The nanobody covered a patch of helices, strands and loops on its target, a nuclear transport factor 2 family protein from Bacteroidota. This surface combined aromatic and aliphatic side chains with several positively charged lysines and arginines.

Target sequence: MNKMKILTIVLLSLLSCKLSAQQQDKELIKQTIEIYFDGWMTGDTSKIGKVMHSTCNLKTIKENEVVVIDRKSYLSRFKLRPKLENSFGRLISINVTGRTASAKCEIEIPERIFTDYFNMMKLNDEWYIVDKISTNILKIK

Starting nanobody: QLQLVESGGGLVQAGGSMRLSCAASRNFILDSMGWHRQAPGKQRELVAKIVDGIIYYADSVKGRFTISRDNTKNTVYLQMNSLKVEDTAVYYCAATDPLVIADYWGQGTQVTVSS

Structure prediction before any mutation:
């Protein structure tokens, strides 16, 4: 009787610790993604580059072809600017397994909605974007 | 560096026609290319644009102006027919890099429609 209650308490405590660690990782991932959003909207390559791992490529489709853009080329396209007006980022979902994760995000501006799928890894207790595929939809005007 | 090079423009009689062209200097993935204009003392306004094959015209030019794009040369054209004095303006080529939403502008070309 007492051994069964002790075992139950230990199992519940271990489960609670695991759930707390997973929630902490989701919050850290959200923080990484918010830095990306802010950097993207202001053209701040120090912010974007901080959260994009050196191996990160962006892939998108243009005219039925996959276009691959490496991190260096992607960063070189930005110009520092005032934050884009009427723009915001949304984190749609996060899935975490150990030190890997995926996230679905949107960036909305007046004319378009961008959908980004990130693959992410935790390295030295920090979460990085290690892969991005992206598309966008023109808002009808 | 992406550069937009405009050609065409000049003086034309009312009722006449003129064709503008604009070439991008490099093969970027461009979201939209198009034309804006600014008449003396007025704000710059959209004339026509092509975004992923979808064409938009300002109401003031519908039926008179035609925009087209040659993707093999990253070039956009503006055919202007039935020109009116109120079409007199500096015409600017514009393009947008869709990956980062960066806008690029040409230097502009003057179009003058005389009566």
């Amino acid at each position: 009787m007492n051994k069964m209650k002790i075992l139950t308490i230990v199992l519940l405590s271990l489960l609670s610790c695991k759930l707390s660690a997973q929630q902490q990782d989701k919050e850290l991932i959200k923080q990484t993604i918010e830095i990306y959003f802010d950097g993207w909207m202001t053209g701040d390559t120090s912010k974007i580059g901080k959260v994009m791992h050196s191996t990160c490529n962006l892939k998108t489709i243009k005219e039925n072809e996959v276009v691959v853009i490496d991190r260096k080329s992607y960063l070189s396209r930005f110009k520092l600017r005032p934050k884009l007006e009427n723009s915001f980022g949304r984190l749609i979902s996060i899935n975490v397994t150990g030190r890997t994760a995926s996230a679905k995000c949107e960036i909305e501006i007046p004319e378009r909605i961008f959908t980004d799928y990130f693959n992410m890894m935790k390295l030295n207790d920090e979460w990085y974007i290690v892969d991005k595929i992206s598309t966008n939809i023109l808002k009808i005007k | 560096q992406l550069q937009l090079v405009e050609s065409g423009g000049g003086l034309v009689q009312a009722g006449g026609s003129m064709r503008l062209s604009c070439a991008a200097s490099r093969n970027f993935i461009l979201d939209s290319m198009g034309w804006h204009r600014q008449a003396p003392g007025k704000q710059r306004e959209l004339v026509a644009k092509i975004v992923d094959g979808i064409i938009y015209y300002a109401d003031s030019v519908k039926g008179r102006f035609t925009i087209s794009r040659d993707n093999t040369k990253n070039t956009v054209y503006l055919q202007m027919n039935s020109l009116k004095v109120e079409d007199t303006a500096v015409y600017y080529c514009a393009a947008t890099d869709p990956l980062v939403i960066a806008d690029y502008w040409g230097q502009g070309t003057q179009v003058t429609v005389s009566s």

Residues are numbered sequentially along each chain, not by an antibody scheme. All structures and effects on binding were computed rather than measured, with each outcome reflecting how a structure prediction model rated the interface.

At the start, CDR3 supplied most of the contacts. Its Leu99, Val100 and Ile101 lay against largely hydrophobic surface, while its Asp97 paired with target Arg77. In CDR1, Ile29 touched target Lys62 and Val67. In CDR2, Val51 met target Leu138, and Asp52 formed a salt bridge with target Arg112.

## Round 1: V100K

The substitution V100K in CDR3 was predicted to impair binding severely. Valine had nestled against target Tyr74, Arg77 and Phe78, with a backbone hydrogen bond to target Arg81, whereas the lysine variant could not be placed reliably. A long, positive side chain probably suited neither the available space nor the nearby arginines.

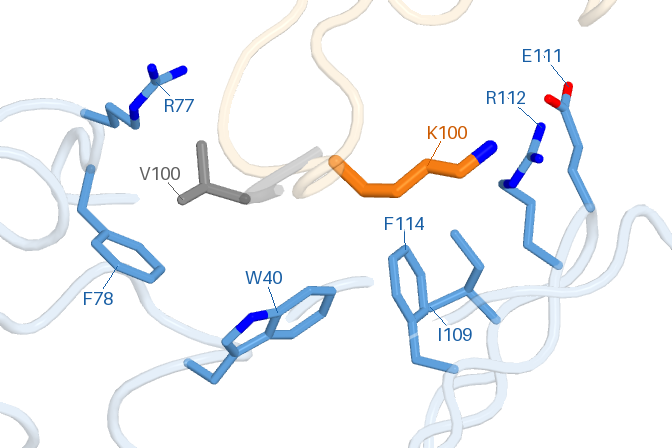
V100K laid onto the earlier pose, with the old side chain in gray, the new one in orange and target residues, including Trp40, Arg77 and Phe78, in blue. Each close-up shows one of several predicted models, with close polar atoms joined by dashes; a bond that most other predictions lack is treated as absent in the text.

## Round 2: V100G and I101L

Together, V100G and I101L gave a large predicted loss. Binder Ile101 had rested on target Trp40, Ile109 and Phe114, but no dependable pose emerged for the variant. Glycine removed the side chain at position 100, and leucine changed the branching at 101. Either could have spoiled the fit, and their effects could not be separated.

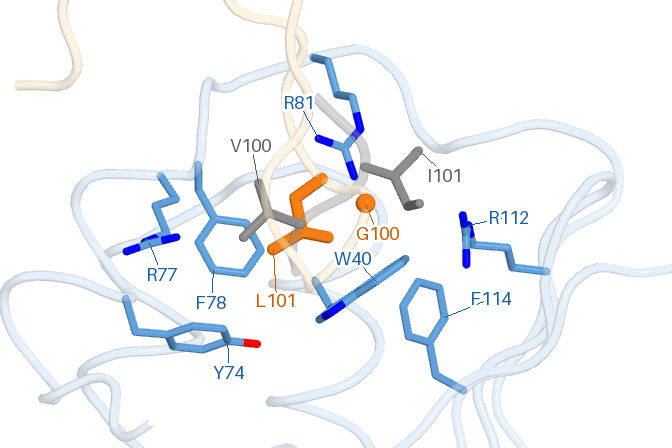
V100G and I101L near target Trp40, Tyr74, Phe78 and Phe114.

## Round 3: V100T

V100T produced a far better predicted binder. Threonine kept valine's contacts with target Tyr74, Arg77, Phe78 and Arg81, and added a hydrogen bond to the backbone of target Arg77. Binder Phe28 and Asp97 also gained packing against that arginine, as did binder Ala102 against target Lys79.

Threonine has nearly the shape of valine, with a hydroxyl in place of one methyl group, so it probably satisfied a polar partner without disturbing the fit. This variant became the best design so far.

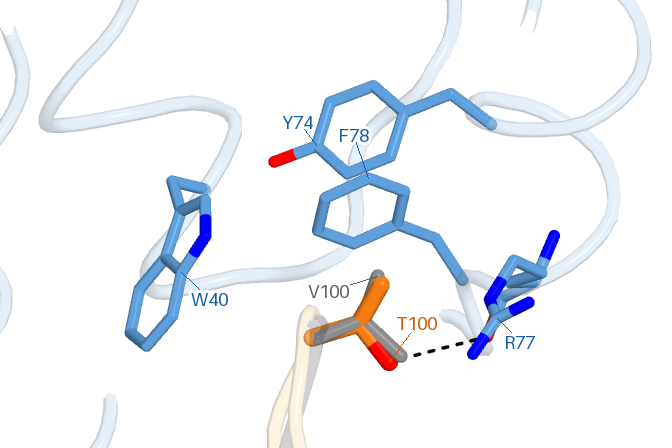
V100T among target Trp40, Tyr74, Arg77 and Phe78.

## Round 4: D103E

The predicted effect of D103E was neutral, and it was not carried forward. Both residues bonded to target Lys79 through their own backbone, which may explain why side-chain length mattered little here. Nearby, binder Ile101 gained contact with target Leu84 but lost its hydrogen bond to target Arg81.

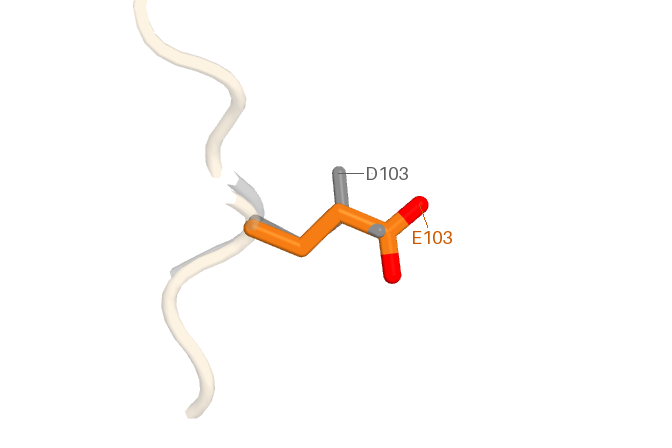
D103E, with no target residue close enough to be drawn.

## Round 5: P98L and T100Y

The variant combining P98L and T100Y was far inferior by the score. Binder Pro98 had only grazed the target, whereas leucine, in a shifted pose, met target Thr60, Lys62 and Val67. Binder Tyr100 lay against target Ile109, Arg112 and Phe114, away from threonine's site, and binder Leu99 lost its backbone hydrogen bond to target Trp40. The ring may have been too large for the original site, although this pair could not isolate its effect.

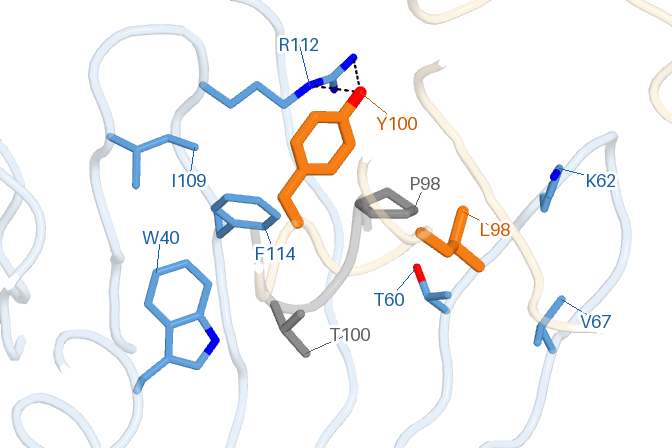
P98L and T100Y with target Thr60, Lys62, Val67, Ile109, Arg112 and Phe114.

## Round 6: Y104M

Y104M, at the end of CDR3, had a negative predicted effect. Tyrosine had leaned on target Lys79 and hydrogen-bonded to the backbone of target Arg77. Methionine, which has no hydroxyl, lost that bond and scarcely reached the lysine. Binder Val51, Thr100 and Ala102 also lost contacts, suggesting a wider loosening.

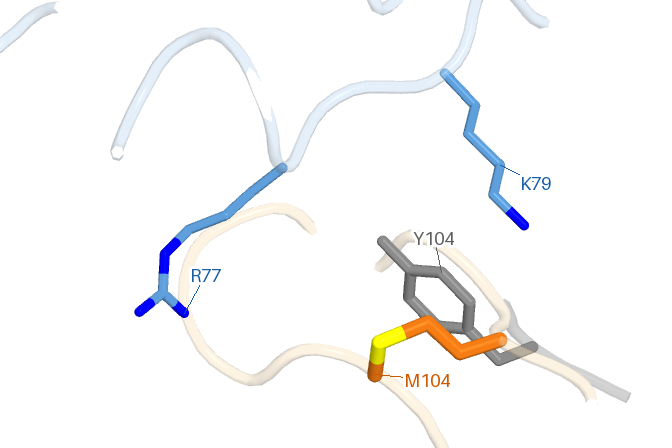
Y104M beside target Arg77 and Lys79.

## Round 7: T100R

T100R made a much poorer predicted binder. Threonine's packing and hydrogen bonds gave way to an uncertain pose. As with lysine, the likely difficulty was a long, positive side chain in a confined site next to target Arg77.

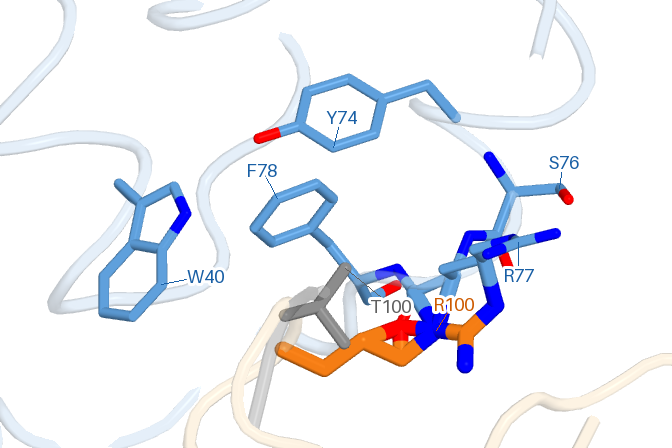
T100R near target Trp40, Tyr74, Arg77 and Phe78.

## Round 8: D97L

A large predicted loss followed D97L. This CDR3 aspartate had packed against target Arg77 and formed a salt bridge with it, and the leucine variant had no trustworthy placement. Leucine has a similar branched outline but no charge, so the ion pair was probably an important anchor.

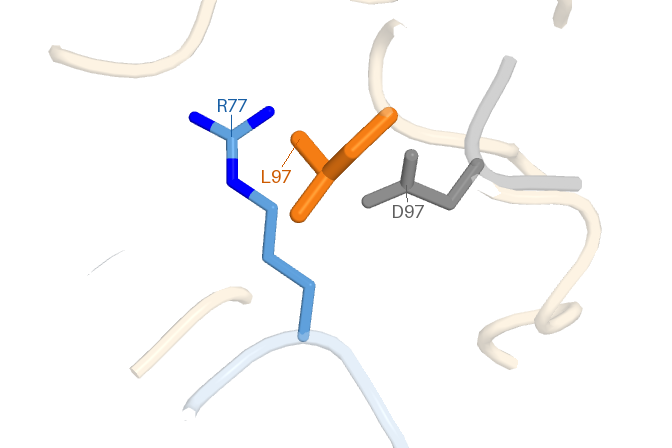
D97L beside target Arg77.

## Round 9: Y104E

Y104E left predicted binding about the same and was not retained. Glutamate exchanged tyrosine's packing and hydrogen bond for a salt bridge with target Lys79. Taken with the methionine result, this suggested that position 104 needed a definite hold on the target, which either kind of chemistry could supply.

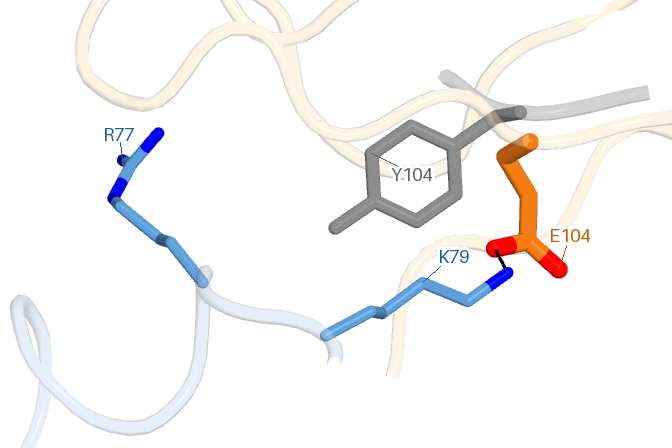
Y104E with target Arg77 and Lys79.

## Round 10: D52Q and T100Q

The pair D52Q and T100Q was predicted to impair binding greatly, and the variant's pose was unresolved. The first substitution removed the charge that had paired with target Arg112, while the second put a longer side chain in threonine's place. Either or both could have been responsible.

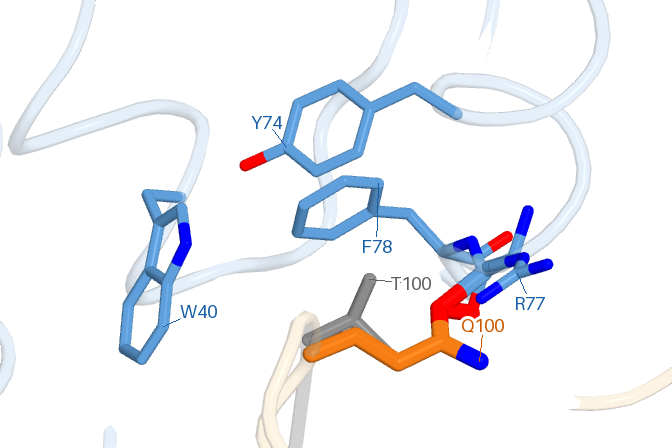
T100Q near target Trp40, Tyr74, Arg77 and Phe78.

## Round 11: P98V

P98V was predicted to improve binding. Proline had merely brushed target Arg77, Phe114 and Asn136, whereas valine packed against target Arg112. Binder Leu30 gained contact with target Lys62, although binder Phe28 left target Arg77. Arginine offers a hydrocarbon stem as well as a charge, and valine may have used that surface; removing proline's ring may also have let CDR3 settle. The best design so far now carried P98V and V100T.

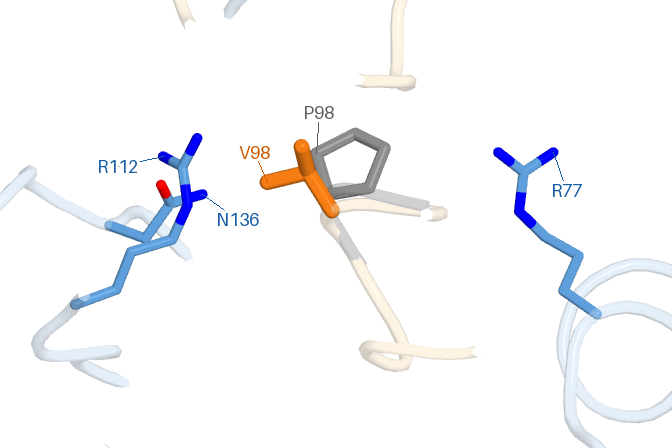
P98V with target Arg77, Arg112 and Asn136.

## Round 12: T100F

The predicted effect of T100F was strongly negative. Phenylalanine could not reproduce threonine's side-chain hydrogen bond to the backbone of target Arg77, and no convincing pose was found. Because valine had held the site without that bond, the bulk of the ring was probably an additional obstacle.

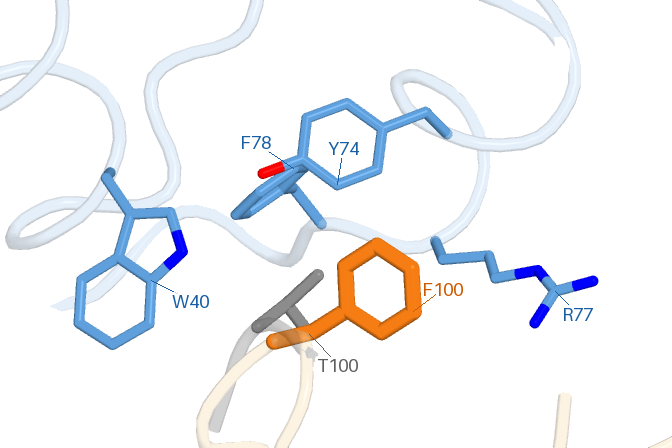
T100F among target Trp40, Tyr74, Arg77 and Phe78.

## Round 13: T100Y

Tried alone, T100Y gave a much poorer predicted binder. The pose shifted, and tyrosine lay on target Arg112, Phe114 and Asn136 instead of target Arg77 and Phe78. A new salt bridge between binder Asp31 and target Lys62 did not compensate. Tyrosine thus displaced the binder even without P98L, supporting the idea of a size limit at position 100.

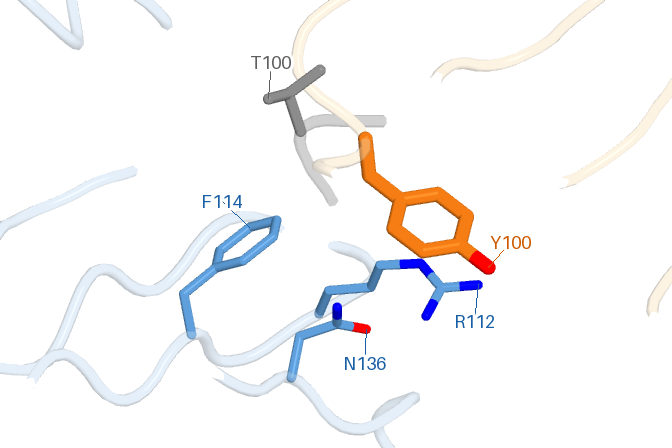
T100Y near target Arg112, Phe114 and Asn136, with the old binder laid onto the new pose.

## Round 14: D31R

D31R in CDR1 brought a predicted loss. Aspartate had formed a salt bridge with target Arg77. Arginine instead lay against target Arg112, bringing like charges together. Trading attraction for repulsion probably outweighed the added packing.

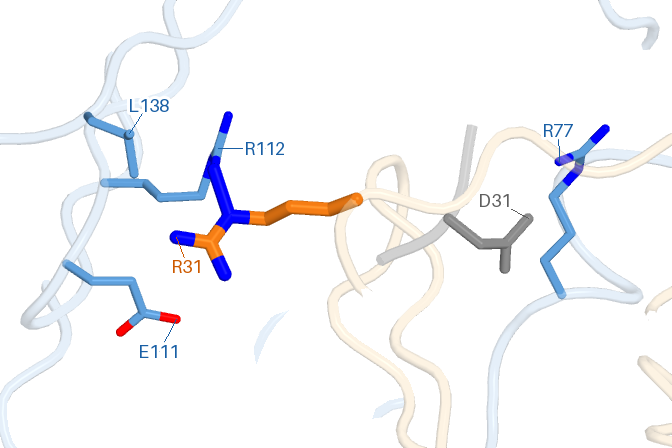
D31R with target Arg77, Glu111, Arg112 and Leu138.

## Round 15: T100H

The T100H variant was far inferior by the score. It could not be positioned with confidence, so no new contacts could be assigned. Histidine can form hydrogen bonds, but its ring probably could not fit where threonine had reached the backbone of target Arg77.

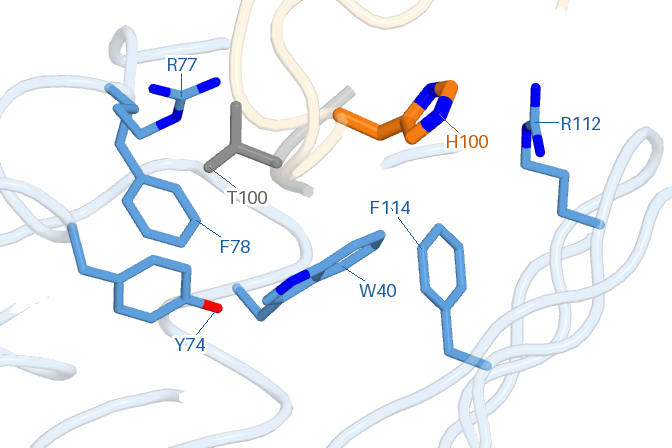
T100H laid onto the earlier pose, near target Trp40, Tyr74, Arg77 and Phe78.

## Round 16: R26Y

R26Y in CDR1 was predicted to impair binding. The binder's arginine had been close to the like charge of target Arg77, while tyrosine made no lasting contact. Binder Leu30 gained packing on target Thr60. Since an apparent repulsion had disappeared, the contacts did not explain the loss.

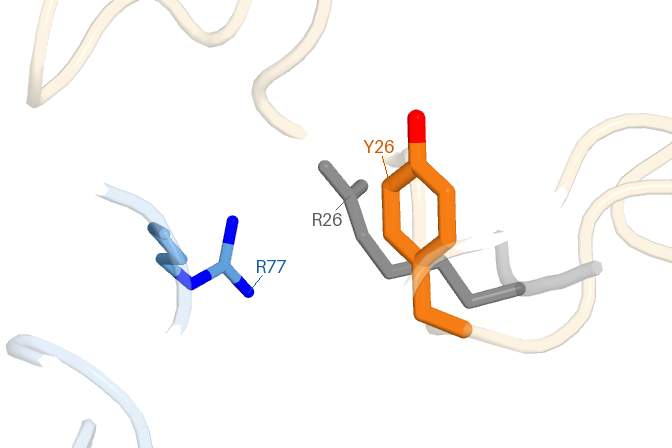
R26Y with target Arg77.

## Round 17: A102Y

A102Y in CDR3 yielded a poorer predicted binder. Alanine had touched only target Lys79, whereas tyrosine lay against target Phe78, Lys79 and Arg81 and hydrogen-bonded to the latter two. Elsewhere, binder Asn27 and Asp31 gained contacts, but packing was lost between binder Asp97 and target Arg77, and between binder Leu30 and target Lys62. Accommodating the ring may have cost more than its new contacts returned.

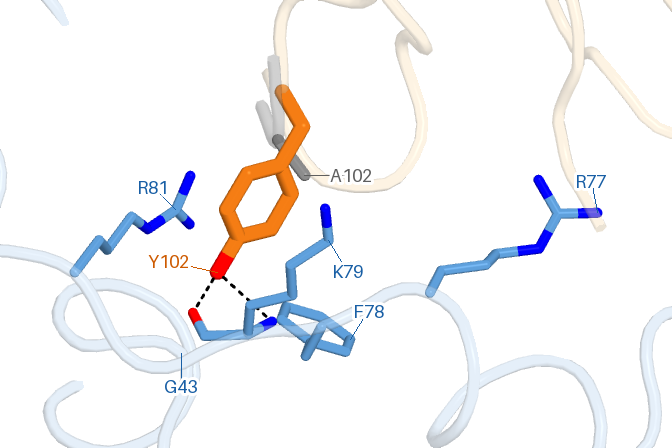
A102Y near target Phe78, Lys79 and Arg81.

## Round 18: F28I and I29L

F28I and I29L, neighbours in CDR1, together gave a predicted gain, and both were kept. Neither phenylalanine nor isoleucine at position 28 touched the target consistently. Leucine at 29 preserved the packing on target Lys62 but lost a backbone hydrogen bond to it. These contacts did not account for the gain, and neither substitution could be credited alone.

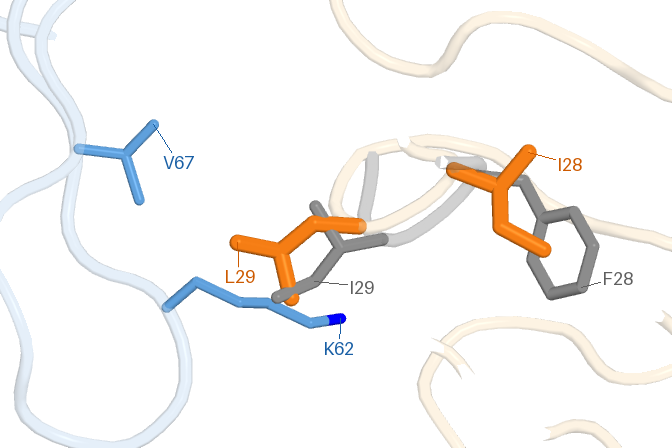
F28I and I29L with target Lys62 and Val67.

## What the target wants from a binder

The best design overall carried F28I, I29L, P98V and V100T. It was a far better predicted binder than the starting nanobody, with a confidently modelled interface.

Final nanobody: QLQLVESGGGLVQAGGSMRLSCAASRNILLDSMGWHRQAPGKQRELVAKIVDGIIYYADSVKGRFTISRDNTKNTVYLQMNSLKVEDTAVYYCAATDVLTIADYWGQGTQVTVSS

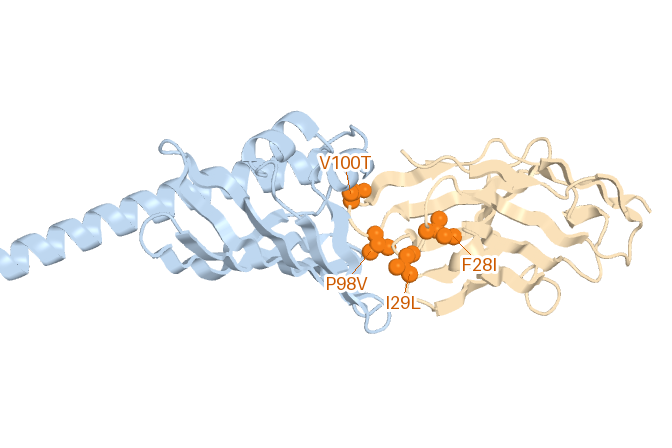
The whole final complex, with the target in pale blue, the binder in pale orange and side chains that differ from the start as orange spheres.

The predictions favored an interface carried by CDR3. Binder position 100 called for a small, branched side chain, preferably threonine, which fitted against target Tyr74 and Phe78 while bonding to the backbone of target Arg77. On either side, binder Leu99 and Ile101 covered hydrophobic surface, although neither was varied alone. Valine was preferred to proline at 98, and alanine to tyrosine at 102. At 104, either tyrosine or glutamate could engage target Lys79.

Around this core, the predictions favored acidic side chains facing the target's arginines: binder Asp31 and Asp97 paired with target Arg77, and binder Asp52, never changed alone, paired with target Arg112. In CDR1, Ile28 and Leu29 were favored as a pair. The substitutions to avoid were long or ring-bearing side chains at 100, removal of the charge at 97, and its reversal at 31. Neither adding contacts at 102 nor removing a like charge at 26 was enough to make a better predicted binder.